User: The target is a MIP18 family-like domain-containing protein from Thermococcus, possibly just one domain of it: MELDSIYELLKTVKEPISGEDIVKLGIVARIVKDNNRIIIYLDLARRAPKSPFEMAVIWTVHAKIVREIVKVLEGKVPEFEIIDNMTLQRYYPIEEV

The starting minibinder is: MKKIIKSLLEKLLEIADGNYSPEDIKERVEALGSEIDELFEEVKPSGDPEDADYFLFLAVMASFLKENADDKIYRRFAKFELKEMLRRA

Co-folded model of the target and the binder:
Amino acid sequence: MELDSIYELLKTVKEPISGEDIVKLGIVARIVKDNNRIIIYLDLARRAPKSPFEMAVIWTVHAKIVREIVKVLEGKVPEFEIIDNMTLQRYYPIEEV
Amino acid sequence: MKKIIKSLLEKLLEIADGNYSPEDIKERVEALGSEIDELFEEVKPSGDPEDADYFLFLAVMASFLKENADDKIYRRFAKFELKEMLRRA
Repeated sequence: MELDSIYELLKTVKEPISGEDIVKLGIVARIVKDNNRIIIYLDLARRAPKSPFEMAVIWTVHAKIVREIVKVLEGKVPEFEIIDNMTLQRYYPIEEV
Repeated sequence: MKKIIKSLLEKLLEIADGNYSPEDIKERVEALGSEIDELFEEVKPSGDPEDADYFLFLAVMASFLKENADDKIYRRFAKFELKEMLRRA
């Protein structure tokens, strides 16, 4: 699948608070093709919350975004990872390694 | 950070990170409910806004972890947020 097609799929994913697509918002930092694998870098952790309450709100928003990305790519992109652009924490797949 | 807050964060992290069934997660989170209520009774008279924020985080996290116990993505994010709160300790 071409990278442009993957971006079009990701444009259908909305950020829950604003309702804007995650590509327009800059949440999708970059997409890399590595052999048979697509790596999607998300800009989520860069905005460190100031307070514990803000963290309680934001983590559910970030988790929903990742879940929606998986929904739109699953079955169309055979092999993909979702990684935080700043911390390099792997959000998907969930298995270790 | 108060000892009880750290203890509750550690217990929730173990529940989120553990290899538990959704039913086990719900049961374990519910068992923590009395300890979270005790924290609220301690926080209320102190008036410390940071303690109130930690109480709110714990209550929201416990509620969402219980409600989303069958969602591995939500559990992974709960794990990351709990680890970050403990790192701030």

Where do they meet?

Reply: The site is a largely hydrophobic, helical stretch of the target from P52 to V70, plus loop residues S51, Q89 to Y92 and I94. The binder faces it with its third and fourth helices. All structures and binding changes here are computed by a model, not measured.

User: For the first step, is the binder's Y54Q variant predicted to bind more strongly than the start?

Reply: No, more weakly. Y54, in helix 3, rests against target P52, and with glutamine the model finds no reliable binding arrangement. Aromatic rings stack well on proline, which a flexible amide probably cannot match. The starting design stays.

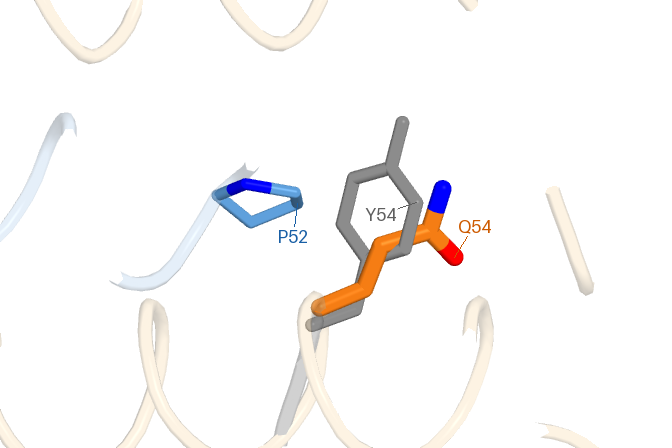
Y54Q near target P52, with the variant overlaid on the earlier pose, the old side chain gray, the new one orange and target residues blue. These views use one predicted model apiece and draw its polar contacts as dashes; the description keeps to bonds found in a majority of the models.

User: Hypothetically, would E84K make binding worse or better?

Reply: Better, by prediction. E84, in helix 4, lies against target M55, whereas the lysine has no consistent partner. Binder F57 shifts from target P52 toward W59, and binder Y74 reaches target K64, while a few other contacts fade. Reversing the charge may suit this surface, but the contacts give no clear explanation. E84K is kept.

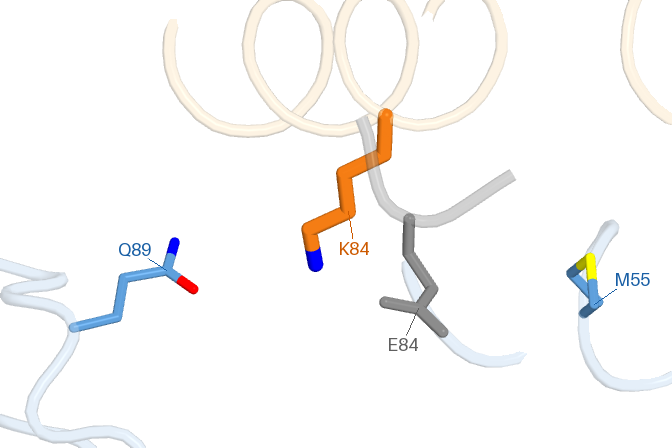
E84K, with target M55 and Q89.

User: I'm curious whether D71L/K72N leaves the target more firmly bound than the best design so far does.

Reply: No, far less firmly in the model. D71, in the loop before helix 4, forms a salt bridge with target R67, and binder K72 just grazes target I94. The variant has no trustworthy pose. Leucine cannot pair with arginine's charge, a plausible cause, though the two mutations are not tested separately. Both are dropped.

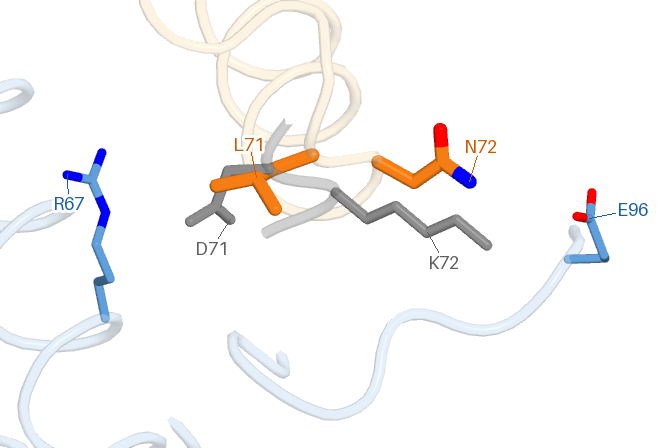
D71L/K72N, with target R67 and E96.

User: Is the K79R variant expected to be a stronger binder?

Reply: No, about equivalent. Neither side chain at this helix 4 position holds a contact with the target, and the charge is unchanged. Binder R88 loses touch with target M55, to little apparent effect. K79 stays.

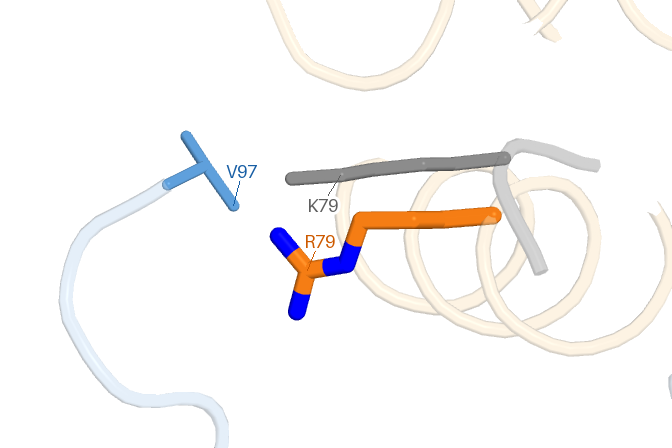
K79R, with target V97.

User: Would I73A make things worse or better?

Reply: Much worse, the model predicts. I73, early in helix 4, nestles among target R67, V70, Y92 and I94, and with alanine no dependable pose emerges. The branched hydrocarbon seems to fill a hollow between the target's helix and loop that a methyl group would leave empty. Isoleucine stays.

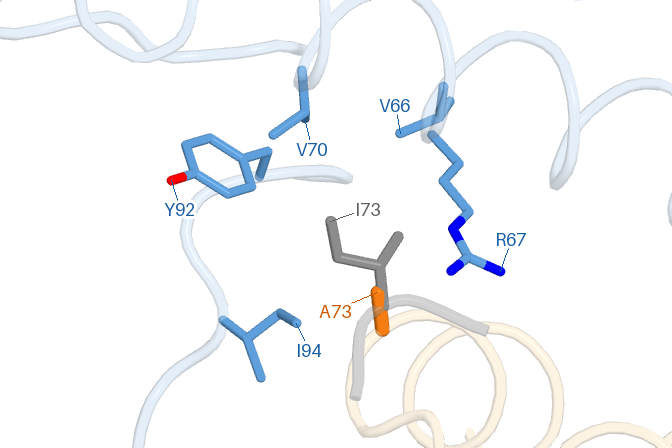
I73A, with target V66, R67, V70, Y92 and I94.

User: Does M85Q give a firmer hold on the target?

Reply: No, a far looser one is predicted. Methionine and glutamine both only brush target M55 from helix 4. Elsewhere, binder F57 loses target W59 and binder R88 loses M55, while binder R76 and A78 gain contacts. A polar amide may be unwelcome beside this greasy patch, but so light a contact hardly explains the size of the loss. M85 stays.

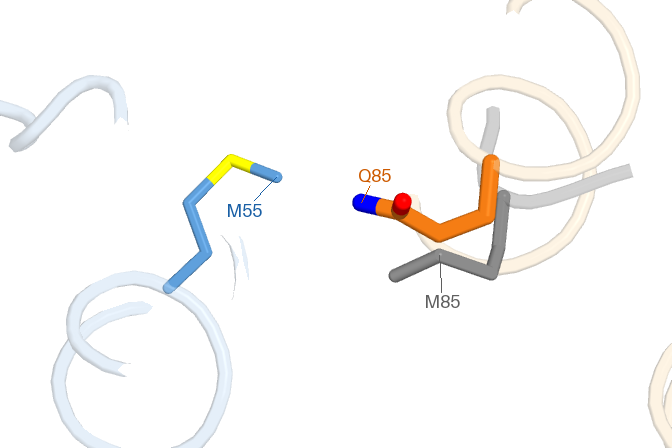
M85Q, with target M55.

User: Does D53S/L56G bind more strongly than the best design so far?

Reply: Yes, much more strongly by prediction. In helix 3, D53 leans on target P52, and L56 on target F53 and A56. The serine keeps P52 and adds hydrogen bonds to target S51 and the backbone of F53, while the glycine scarcely reaches F53. Binder V60 now meets F53 and binder F57 returns to P52, though F57 and I73 give up some other contacts.

Smaller side chains may let the binder settle closer to the start of the target's helix, where exposed backbone groups welcome hydrogen bonds. The credit belongs to the pair, and both are carried forward.

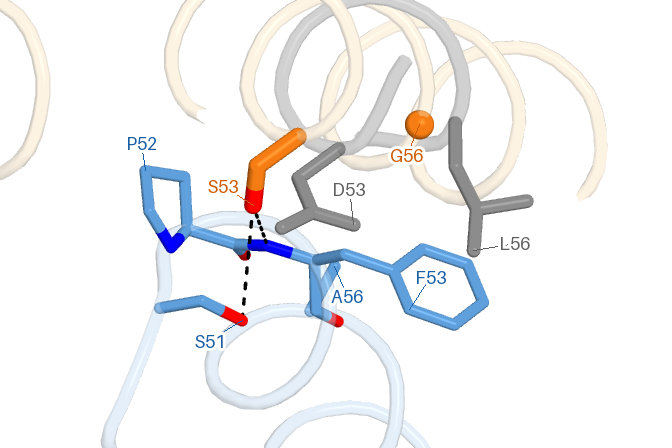
D53S/L56G, with target S51, P52, F53 and A56.

User: Would S53D/M61E be worse or better for binding?

Reply: Far worse, as computed. These helix 3 mutations replace the serine that hydrogen-bonds to target S51 and F53, and the methionine lying on target W59. No convincing pose remains. Earlier designs dock with D53, which casts suspicion on a glutamate against the tryptophan, but either change could contribute. Neither is kept.

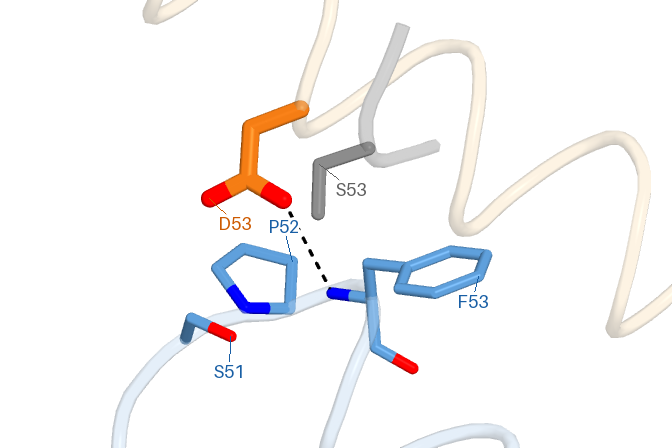
The S53D mutation of S53D/M61E, with target S51, P52 and F53.

User: I wonder whether F64Y/I73T holds the target more firmly.

Reply: No, the predicted hold is far weaker. F64, in helix 3, covers target W59 and T60, and binder I73 here touches target R67. The model cannot place the variant with confidence. Each mutation brings a hydroxyl into a nonpolar contact, and threonine is also smaller than isoleucine. That fits the I73A result, leaving the effect of F64Y alone unknown. Both are dropped.

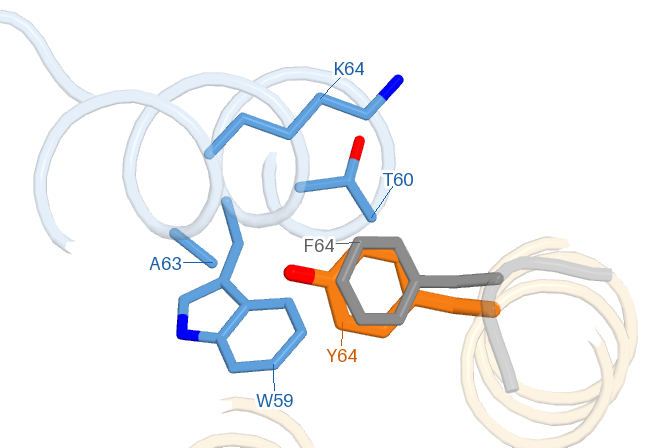
The F64Y mutation of F64Y/I73T, with target W59, T60, A63 and K64.

User: Is F80Y a stronger binder?

Reply: No, it is predicted to be weaker. F80, in helix 4, sits against target I94, whereas tyrosine only skims target Q89. Binder I73 picks up I94, and binder S53 loses a backbone hydrogen bond to target F53. The hydroxyl finds no bonding partner on the target and may displace the ring. F80 stays.

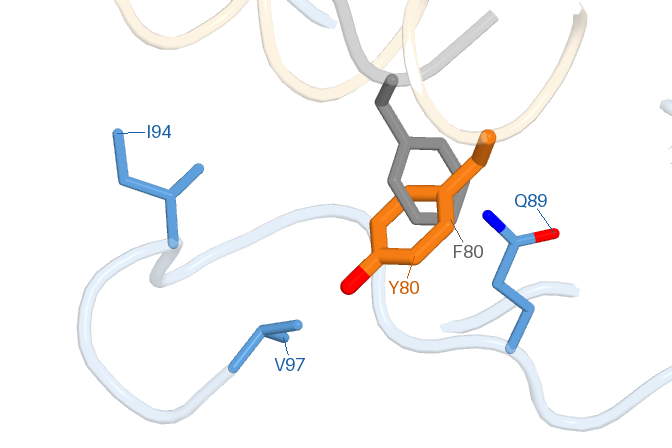
F80Y, with target Q89, I94 and V97.

User: Hypothetically, does E81A make the binder worse or better?

Reply: Better, according to the model. Both side chains touch target W59 from helix 4, but alanine does so without pressing a charge against the ring, which probably helps. Binder F57 gains target M55, binder F64 gains A63, and binder M61 moves from W59 to A56. The gain comes despite binder S53 losing some of its hydrogen bonding, including to target S51. E81A is kept.

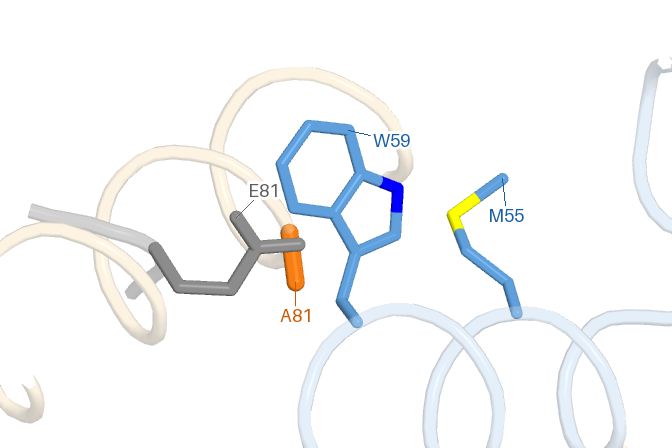
E81A, with target M55 and W59.

User: On this background, does K79R bind the target more firmly?

Reply: No, just as firmly by prediction. Position 79 again has no lasting target contact. Binder R76 loses its hydrogen bond to the backbone of target R90, with no evident cost. The lysine is retained.

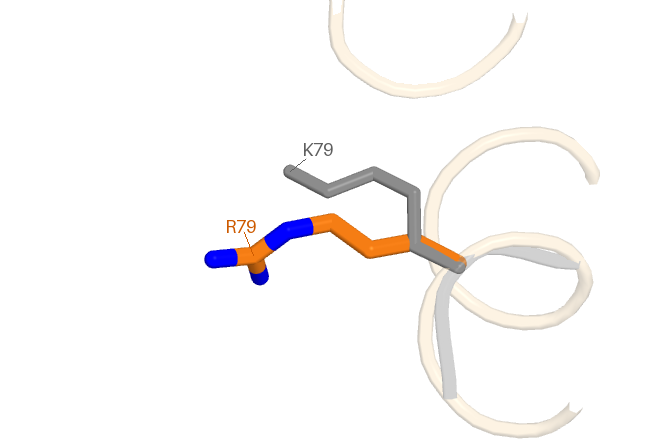
K79R, with no target residue near enough to draw.

User: Is the Y74W variant stronger than the best design so far?

Reply: No, it is expected to bind far more weakly. Tryptophan meets the same target residues as the helix 4 tyrosine: A63, K64 and R67. However, binder I73 loses target R67 and V70, and binder K84 loses a contact it has by now made with target W59. Binder R88 gains a hydrogen bond to the backbone of target K50. The larger ring may wedge its neighbor away from the surface. Y74 stays.

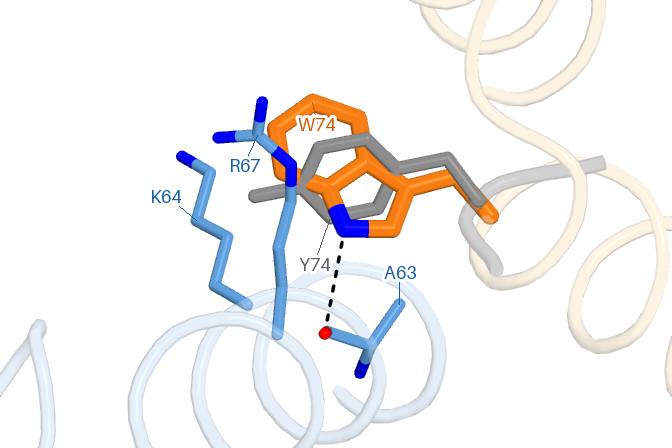
Y74W, with target A63, K64 and R67.

User: Would Y74V/R76Q make binding worse or better?

Reply: Worse, in the prediction. Valine barely reaches target A63 and R67 and misses K64. R76, also in helix 4, hydrogen-bonds to the backbone of target R90 and lies on I94, while glutamine bonds to the backbone of target Y91 instead. Binder N68 gains a hydrogen bond to target R67, and binder I73 trades target Y92 for V66. The shorter side chains probably cover too little surface, though their effects cannot be separated. Neither is kept.

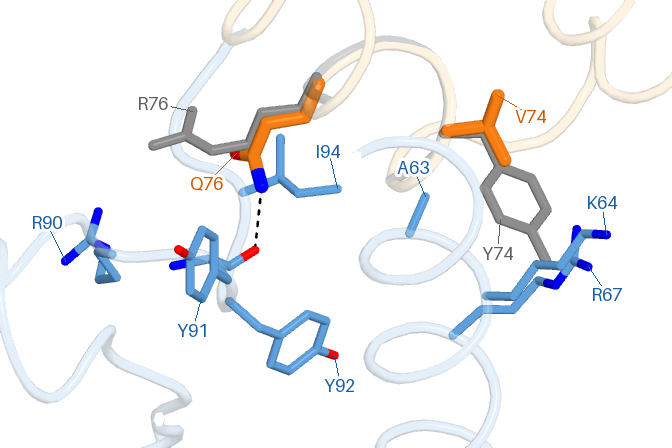
Y74V/R76Q, with target A63, K64, R67, R90, Y91, Y92 and I94.

User: I'm curious whether D24E gives a firmer grip.

Reply: No, the modelled grip is about the same. This helix 2 position is off the interface with either residue, and its charge is preserved. D24 stays.

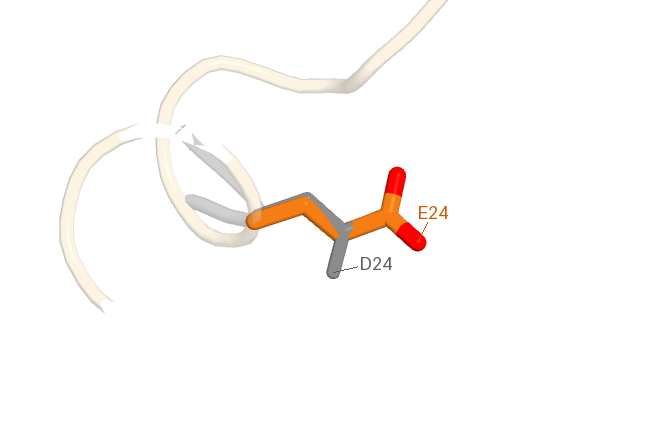
D24E, with no target residue close by.

User: Is K3R a stronger binder?

Reply: No, it is predicted to be equivalent. Neither residue engages the target from helix 1. Binder R76 adds a hydrogen bond to the backbone of target I94, with no apparent benefit. K3 stays.

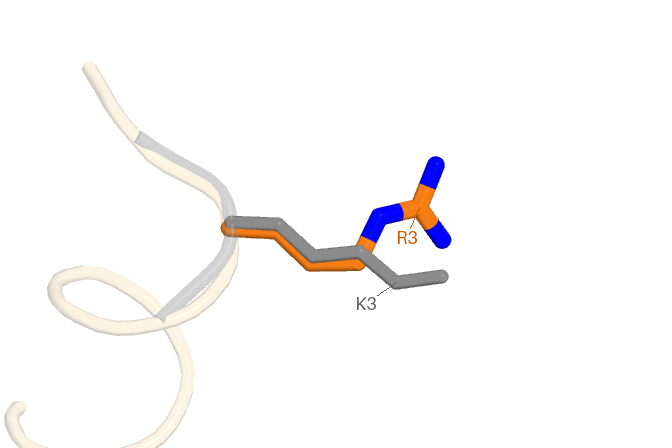
K3R, with no target residue in range.

User: Which design is best overall, and what does this target want?

Reply: The best is D53S/L56G/E81A/E84K, which has a confidently modelled interface and is predicted to bind far better than the start: MKKIIKSLLEKLLEIADGNYSPEDIKERVEALGSEIDELFEEVKPSGDPEDASYFGFLAVMASFLKENADDKIYRRFAKFALKKMLRRA

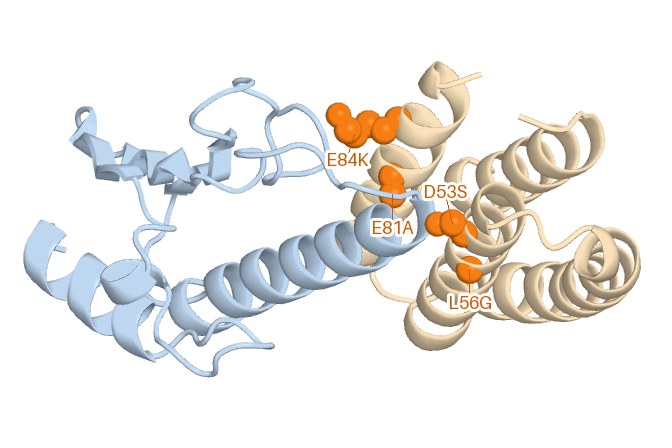
The whole final complex, with the target pale blue, the binder pale orange and the side chains that differ from the start as orange spheres.

The predictions favor a largely nonpolar face on binder helices 3 and 4. At one end, they prefer aromatic Y54 on target P52, M85 by target M55, and the small pair S53 and G56, with serine bonding to the backbone of target F53. In the middle, binder F57, V60, M61, F64 and F77 cover the target's helix, although none is tested alone. Near target W59, they favor alanine at 81 and lysine at 84 over glutamate, and phenylalanine at 80 over tyrosine.

At the other end, they favor a bulky aliphatic side chain at binder 73 and tyrosine at 74. The D71 salt bridge to target R67 and the reach of R76 to the target's loop look worth keeping, though that evidence comes from paired mutations.

The things to avoid, by these predictions, are shrinking I73, enlarging Y74 and adding polar groups to the hydrophobic contacts. Conservative swaps away from the interface make little predicted difference.